Antibody Fv variants against a Bacteroidota TPR_1 repeat protein

The site on this tetratricopeptide TPR_1 repeat-containing protein from Bacteroidota posed a problem of mixed chemistry. Its helices and loops carried many acidic side chains, interspersed with lysines, leucines and tyrosines. A binder had to cover the nonpolar patches while compensating the charged groups for any water it displaced.

Target sequence: MNRLEKLHEFLNAEPNDPFLKYALATEYLRINNHQEALKFYLDLVKNHEDYVGTYYHLGKLYEALGEKEKALATYEKGIDVARKIKDQHALSELLGVYNNLQDELYD

Starting Fv: VH: EVQLVQSGAEVKKPGASVKVSCKASGYTYILGFIHWVRQAPGQGLEWIGGIRRNTGKAVYRRKFQGRVTMTADTSTSTVYMELSSLRSEDTAVYYCARSYGATPPGVWGQGTLVTVSS VL: DVQVTQSPSSLSASVGDRVTITCRSSQSLETVDGNNELSWYLHKPGKAPQLLIYEASTRASGVPDRFSGSGSGTDFTLTISSLQPEDFATYYCMQYRGRRDTFGQGTKVEIK

The two are predicted to dock like this:
């Protein structure tokens, strides 16, 4: 049974587990299935807003897909979440990509 | 809870400039994009441009490029819109509004009437 | 720049009527994730505009169920299922695809 099949089985057993959704999104991203990766990252934003790991990867995916304004908005949301949960590592990472993308868009 | 409070009404002569302020309150950390929108008498809503408060980087509607400047003062949570070379058709109510995340502007200032008359 | 055009420019209706307003965009407003970056606003004289609908069909917080949005790509509709006295106002669509936003010309909904 491949990794995707196993992750889907785990998610069927634990359908509201944000880590499993994140793992699926990351695995789909690794194999360049951007539509399925996007589906699971968007589910995480909607249903597990405080799962801060989502925002960096979703933002990067939006950049790769040419949705730079959506990427910027995604990083903003991640910054607010990271501040709220006091995750300094996530905050530093998100501020970096946010500022770099702003410089790109307005330069 | 975010609120946007704008500066008071202005009366200007043609050829002058006007600078309208928009101060955000309700939290200590402010991200997002501040839009400026106007409505002239008998006309519809017109988007002028916007600015990111934390970086001061702005984008303007092409019609206004060269006449409008938007600035941000992060220490006071205030943004400004300055419109130069005023004409009578610039008479309007000017609104600031905030968008956050992937949504369009949902929080609006009360409006500032700018009257341009000789 | 992306242009949006509303129809009609005005209409007269009675309390309880179903009202539909259309908005057509010069370019597709659909994003890679299938959302559509089209919003609807309500505006009354002397008041700030009020966001009703975003992402073509998502009601903003506190907006009554009688307001619904639909459509995709270039063609969008706002529906008021049963017009109330407080709904007499001017309605605007606004596209927000990319860095520069554009309002439609407005639709004035007047009491018959």
């Amino acid at each position: 049974m491949n990794r995707l099949e196993k992750l889907h089985e785990f998610l069927n057993a634990e359908p509201n587990d944000p880590f499993l959704k994140y793992a699926l999104a990351t695995e789909y991203l690794r194999i360049n299935n951007h539509q399925e990766a996007l589906k699971f990252y968007l589910d995480l934003v909607k249903n597990h807003e405080d799962y801060v790991g989502t925002y960096y990867h979703l933002g990067k995916l939006y950049e790769a897909l040419g949705e730079k304004e959506k990427a910027l908005a995604t990083y903003e949301k991640g910054i607010d979440v990271a501040r709220k949960i006091k995750d300094q590592h996530a905050l530093s990472e998100l501020l970096g990509v946010y500022n770099n993308l702003q410089d790109e868009l307005y330069d | 809870e975010v609120q946007l409070v704008q500066s008071g009404a202005e009366v200007k002569k043609p050829g002058a400039s006007v600078k309208v302020s928009c101060k955000a309150s309700g939290y200590t950390y402010i991200l997002g994009f501040i839009h400026w929108v106007r409505q002239a008498p008998g006309q519809g809503l017109e988007w002028i441009g916007g600015i990111r408060r934390n970086t001061g980087k702005a984008v303007y509607r092409r019609k206004f490029q060269g006449r409008v400047t938007m600035t941000a003062d992060t220490s006071t949570s205030t943004v400004y819109m300055e419109l130069s070379s005023l004409r009578s058709e610039d008479t309007a109510v000017y609104y600031c509004a905030r968008s956050y995340g992937a949504t369009p502007p949902g929080v609006w200032g009360q409006g500032t009437l700018v009257t341009v008359s000789s | 720049d992306v242009q949006v055009t509303q129809s009609p420019s005005s209409l007269s209706a009675s309390v309880g009527d179903r009202v539909t307003i259309t908005c057509r965009s010069s370019q597709s407003l659909e994003t890679v994730d299938g959302n559509n970056e089209l919003s609807w606003y309500l505006h009354k004289p002397g008041k700030a505009p009020q966001l009703l609908i975003y992402e073509a069909s998502t009601r903003a917080s506190g907006v009554p169920d009688r307001f619904s949005g639909s459509g995709s790509g270039t063609d969008f509709t706002l529906t008021i299922s049963s017009l109330q006295p407080e709904d007499f106002a001017t309605y605007y669509c606004m596209q927000y695809r990319g860095r520069r936003d554009t309002f439609g010309q407005g639709t004035k909904v007047e009491i018959k």

All structures and binding effects here were computed, and however plausible, none was measured. The prefixes H: and L: mark the binder's heavy and light chains, and unprefixed residues belong to the target. Numbering is sequential along each chain and follows no antibody scheme. Each trial was made on the working design, the best variant up to that point.

Trial 1. H:Y29S replaced a CDR-H1 tyrosine that lay against R83 and hydrogen-bonded to it. Introduced into the starting Fv, the substitution produced a gain in predicted binding and was kept. The serine hydrogen-bonded to D80 instead, suggesting that a short hydroxyl side chain suited this spot better than a bulky ring.

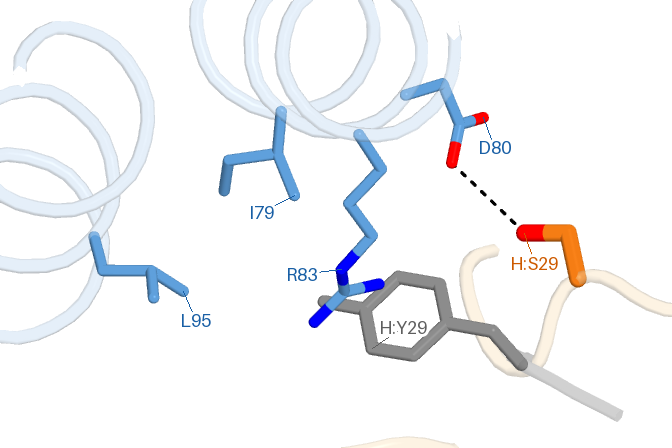
H:Y29S near D80 and R83, with the old side chain in gray, the new one in orange and target residues in blue. Each close-up shows one of several predicted models, with close polar atoms joined by dashes; the discussion ignores those that don't recur across predictions.

Trial 2. H:A58H changed a CDR-H2 alanine that only grazed Y106. Predicted affinity was flagged as up, and the histidine joined the working design. It rested against D107 and hydrogen-bonded to that residue's backbone through both its side chain and its main chain. Neighbouring H:K57 gained contact with D103 and D107, while H:N54 lost its hydrogen bond to Y98. Securing the end of the target chain probably outweighed that loss.

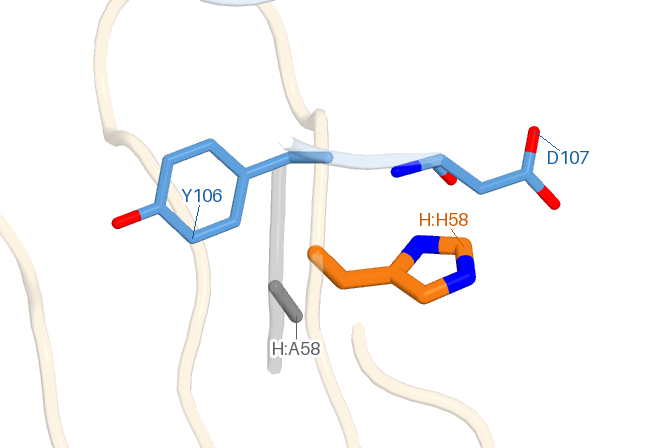
H:A58H beside Y106 and D107.

Trial 3. H:A102D put a carboxylate in CDR-H3, where alanine had scarcely reached A73. The variant's modelled grip on the target tightened, and it became the working design. The aspartate formed a salt bridge with K70, and H:K57 gained contact with Q102. Charge pairing from a nearly idle position was the likely benefit.

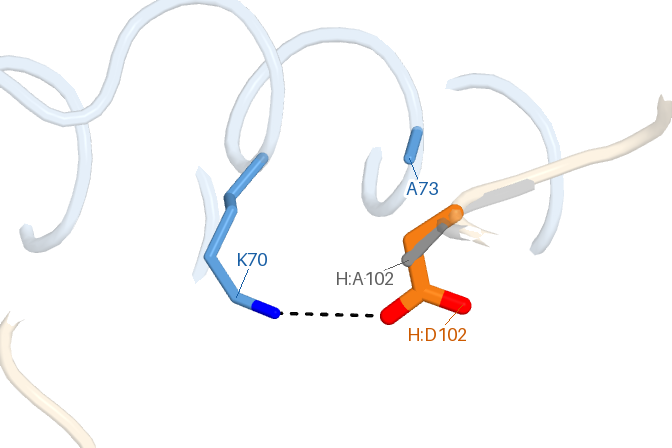
H:A102D with K70 and A73.

Trial 4. H:F33L exchanged a CDR-H1 phenylalanine, packed against Y106, for leucine. The substitution produced no net change in predicted binding, so the working design stood. Leucine only brushed Y106, which implied that the ring's contact had been worth little.

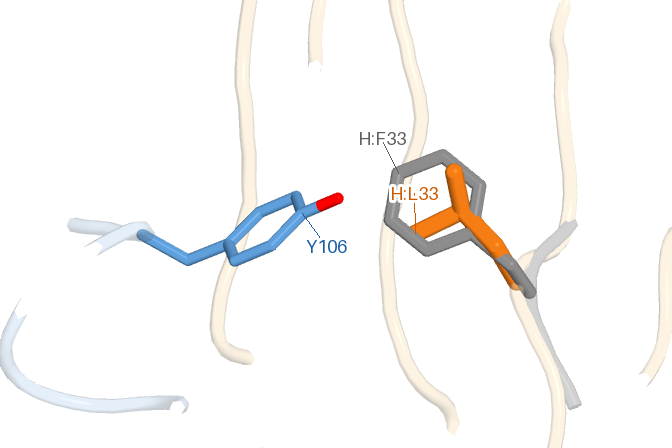
H:F33L next to Y106.

Trial 5. L:V32F enlarged a CDR-L1 valine that touched Y62, L65 and E67 and hydrogen-bonded to E67 through its backbone. The predicted affinity flag was flat, and valine stayed. Phenylalanine kept the L65 and E67 interactions but traded Y62 for Q35 and L38, apparently an even exchange.

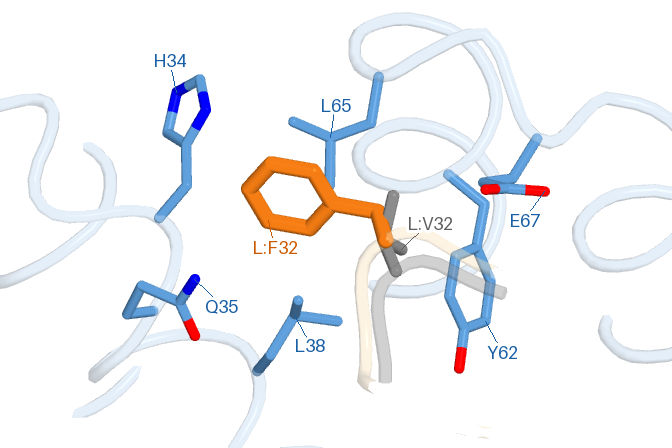
L:V32F among Q35, L38, Y62, L65 and E67.

Trial 6. H:H58T put threonine in place of the histidine bonded to the D107 backbone. The computed grip loosened greatly, and the substitution was dropped. Threonine made only glancing contact with Y106 and none with D107, and L:T31 came away from E67. The smaller, branched residue seemed unable to hold the target's terminus.

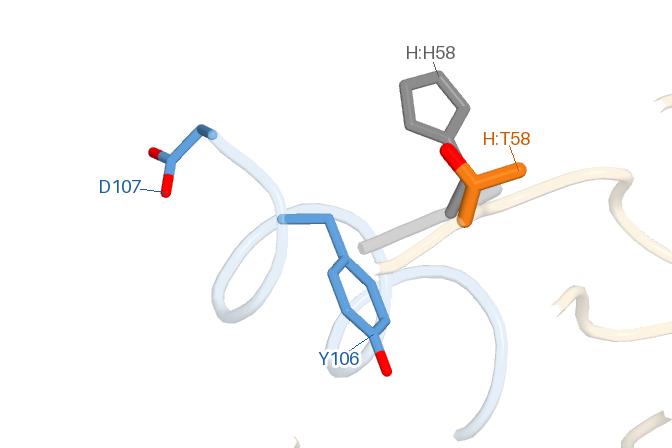
H:H58T beside Y106 and D107.

Trial 7. H:F33L, H:D102Y and H:P105M were made together. The phenylalanine had contacted Y106, the aspartate had paired with K70, and the CDR-H3 proline had no lasting target contact. Introduced into the working design, the set produced a gain in predicted binding, and all three were carried forward. H:Y102 lay across K70, A73, T74 and K77 and hydrogen-bonded to T74. H:L33 touched Y106, while H:M105 found no steady partner. Elsewhere, the H:G32 backbone bonded to Y98, H:R52 gained a salt bridge to E69 and a hydrogen bond to Y106, and H:K57 left Q102. The tyrosine's broad coverage of the helix was a plausible cause, particularly as H:F33L alone had been neutral, but no variant isolated it.

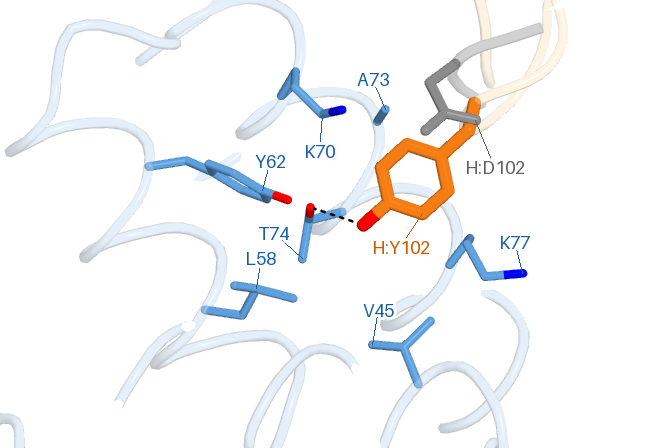
H:D102Y with K70, A73, T74 and K77.

Trial 8. H:N54Q lengthened a CDR-H2 amide that sat against Y98 and hydrogen-bonded to N99 and Q102. Predicted affinity registered as flat, and asparagine was retained. Glutamine kept the same partners, so either amide appeared to fit. H:R52 gained a hydrogen bond to Y98 as H:G32 lost its own, and L:R99 lost a salt bridge to D107.

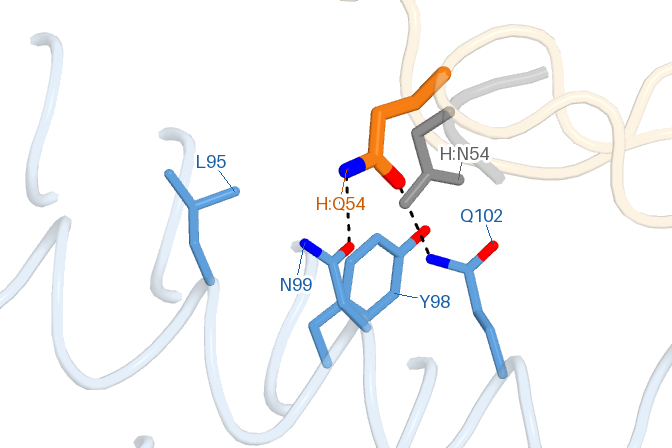
H:N54Q near Y98, N99 and Q102.

Trial 9. H:G32R, H:G56H and H:Y102V were combined. The H:G32 backbone in CDR-H1 had hydrogen-bonded to E76 and Y98, H:G56 in CDR-H2 had skimmed D107, and H:Y102 had covered the helix from K70 to K77. The modelled grip loosened sharply, and the set was discarded. H:R32 paired with D80 but lacked the glycine's backbone bonds, H:H56 still only skimmed D107, and H:V102 held no steady contact. H:L33 and H:R52 also let go of Y106. The losses at heavy positions 32 and 102 were both credible causes, though their shares could not be separated.

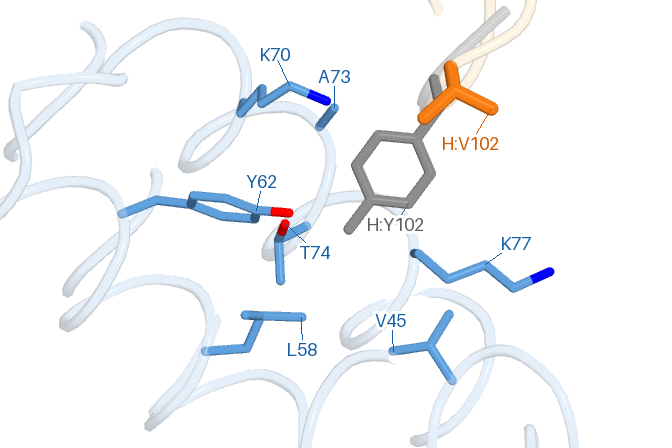
H:Y102V with K70, A73, T74 and K77.

Trial 10. H:H58P swapped the histidine that held D107 for proline. In the working design this produced a loss in predicted binding, and it was not kept. Proline made no persistent contact, H:L33 and H:R52 lost their packing against Y106, and H:G32 lost its bond to Y98. Proline has no backbone NH, but alanine and threonine do and also trailed histidine, so the missing imidazole was the more consistent explanation.

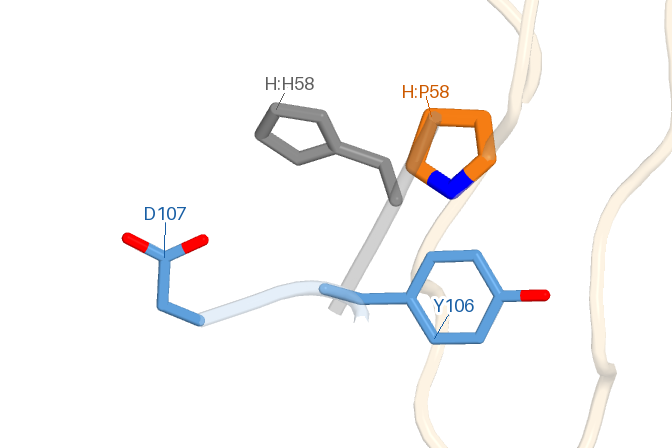
H:H58P beside Y106 and D107.

Trial 11. L:V32Y returned to the CDR-L1 valine, which now touched L65 and E67 and kept its backbone bond to E67. The flag for predicted affinity read flat, leaving the working design unchanged. Tyrosine preserved those interactions, reached L38 and hydrogen-bonded to Q35, while H:Y102 slipped off K70. As with phenylalanine, the extra reach seemed to add little to the contacts all three residues shared.

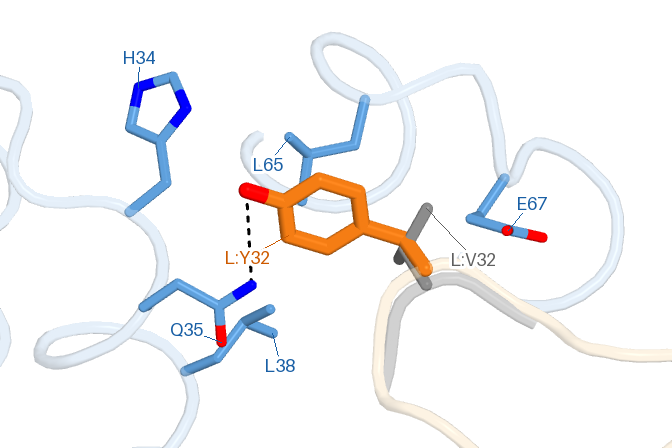
L:V32Y among Q35, L38, L65 and E67.

Trial 12. H:L33M, H:G101D and L:N35D went in together. The leucine had rested on Y106, the CDR-H3 glycine had bonded to E76 through its backbone, and the CDR-L1 asparagine had hardly met K70. The variant's predicted grip loosened, and none of the three was kept. H:M33 and H:D101 preserved the earlier contacts, and L:D35 formed a salt bridge with K70. L:D33 shifted its packing from L42 to Y62 and K70, and H:Y102 lost K77. A carboxylate so near E76 may have been repelled, but the trial did not single out a cause.

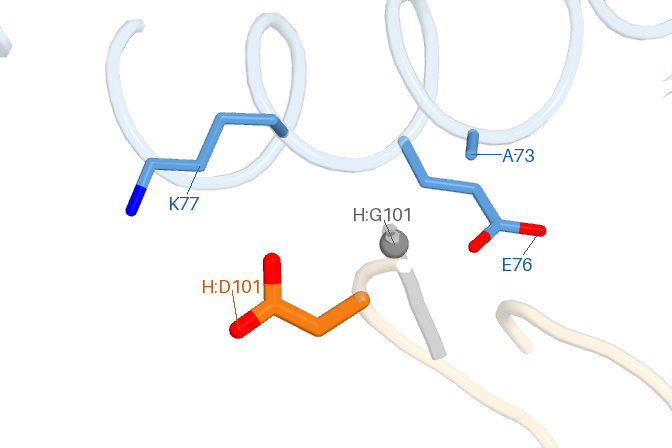
H:G101D near A73, E76 and K77.

Trial 13. H:G101S altered only the glycine in CDR-H3 whose backbone bonded to E76. The substitution produced no net change in computed binding, and glycine remained. Serine kept that bond and added one to the A73 backbone, while H:R52 bonded to Y98 and H:Y102 lost contact with K77. A small neutral side chain appeared tolerable, with gains and losses roughly cancelling.

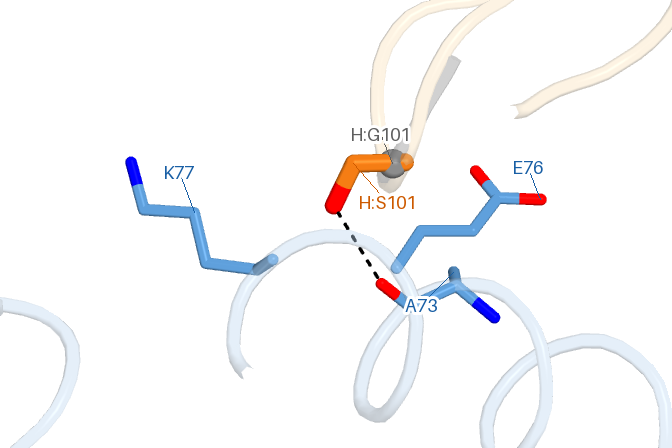
H:G101S near A73, E76 and K77.

Trial 14. H:G32A added a methyl group to the CDR-H1 glycine whose backbone bonded to E76 and Y98. Predicted affinity was flagged as down, and the variant was set aside. Alanine had no stable target contact. H:N54 also lost its bond to N99, H:Y100 left E76, and L:R99 left Y106. The close backbone approach probably left no room for a side chain, or required a conformation that favors glycine.

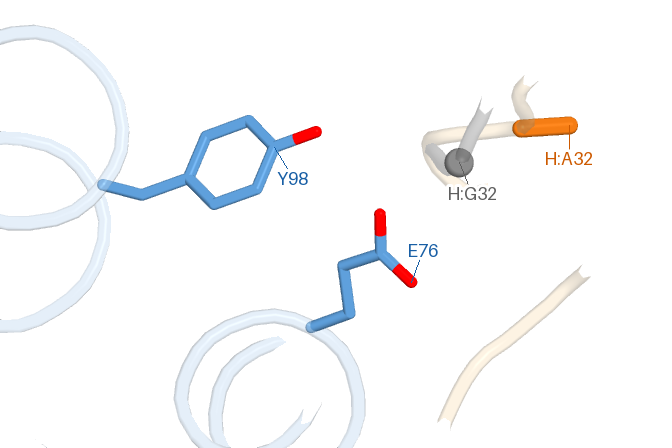
H:G32A with E76 and Y98.

Trial 15. H:G32H placed a larger, polar ring on the same glycine, the backbone partner of E76 and Y98. The modelled grip loosened, and glycine was retained. Histidine found no lasting partner, H:R52 lost its salt bridge to E69, and H:N54 lost its bonds to N99 and Q102. Since alanine and arginine had also forfeited the backbone bonds, the constraint looked geometric.

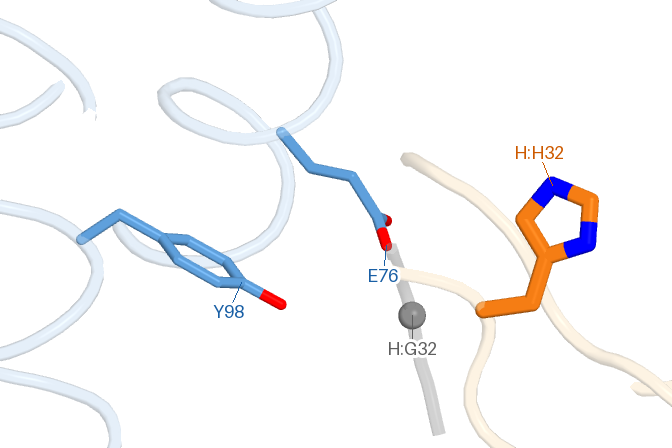
H:G32H with E76 and Y98.

The best design overall came from trial 7 and was predicted to bind far better than the starting Fv. Relative to the start, it carried H:Y29S, H:F33L, H:A58H, H:A102Y and H:P105M.

Final Fv: VH: EVQLVQSGAEVKKPGASVKVSCKASGYTSILGLIHWVRQAPGQGLEWIGGIRRNTGKHVYRRKFQGRVTMTADTSTSTVYMELSSLRSEDTAVYYCARSYGYTPMGVWGQGTLVTVSS VL: DVQVTQSPSSLSASVGDRVTITCRSSQSLETVDGNNELSWYLHKPGKAPQLLIYEASTRASGVPDRFSGSGSGTDFTLTISSLQPEDFATYYCMQYRGRRDTFGQGTKVEIK

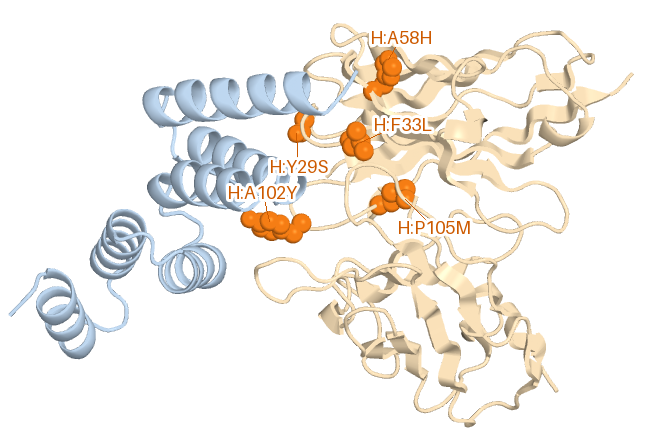
The whole final complex, with the target in pale blue, the binder in pale orange and side chains that differ from the start as orange spheres.

The predictions favored a binder with glycine at H:32, bringing its backbone to E76 and Y98, and histidine at H:58, holding D107. Serine was preferred to tyrosine at H:29. At H:102, aspartate improved on alanine, and a tyrosine lying along the helix belonged to the best combination. Complementary charges supported the modelled interface: H:R52 met E69 and E76, L:R97 met E67, L:R99 met D107, and L:D33 met K70. H:L31 covered I79 and Y98, H:V59 lay against Y106, and H:Y100 bonded to D80, although none of these supporting residues was varied.

The predictions tolerated leucine or phenylalanine at H:33, either amide at H:54, glycine or serine at H:101, and valine or an aromatic ring at L:32. They argued against a side chain at H:32 and against threonine or proline at H:58. With less certainty, because these were tried only in combinations, they also disfavored valine at H:102 and an acid beside E76 at H:101.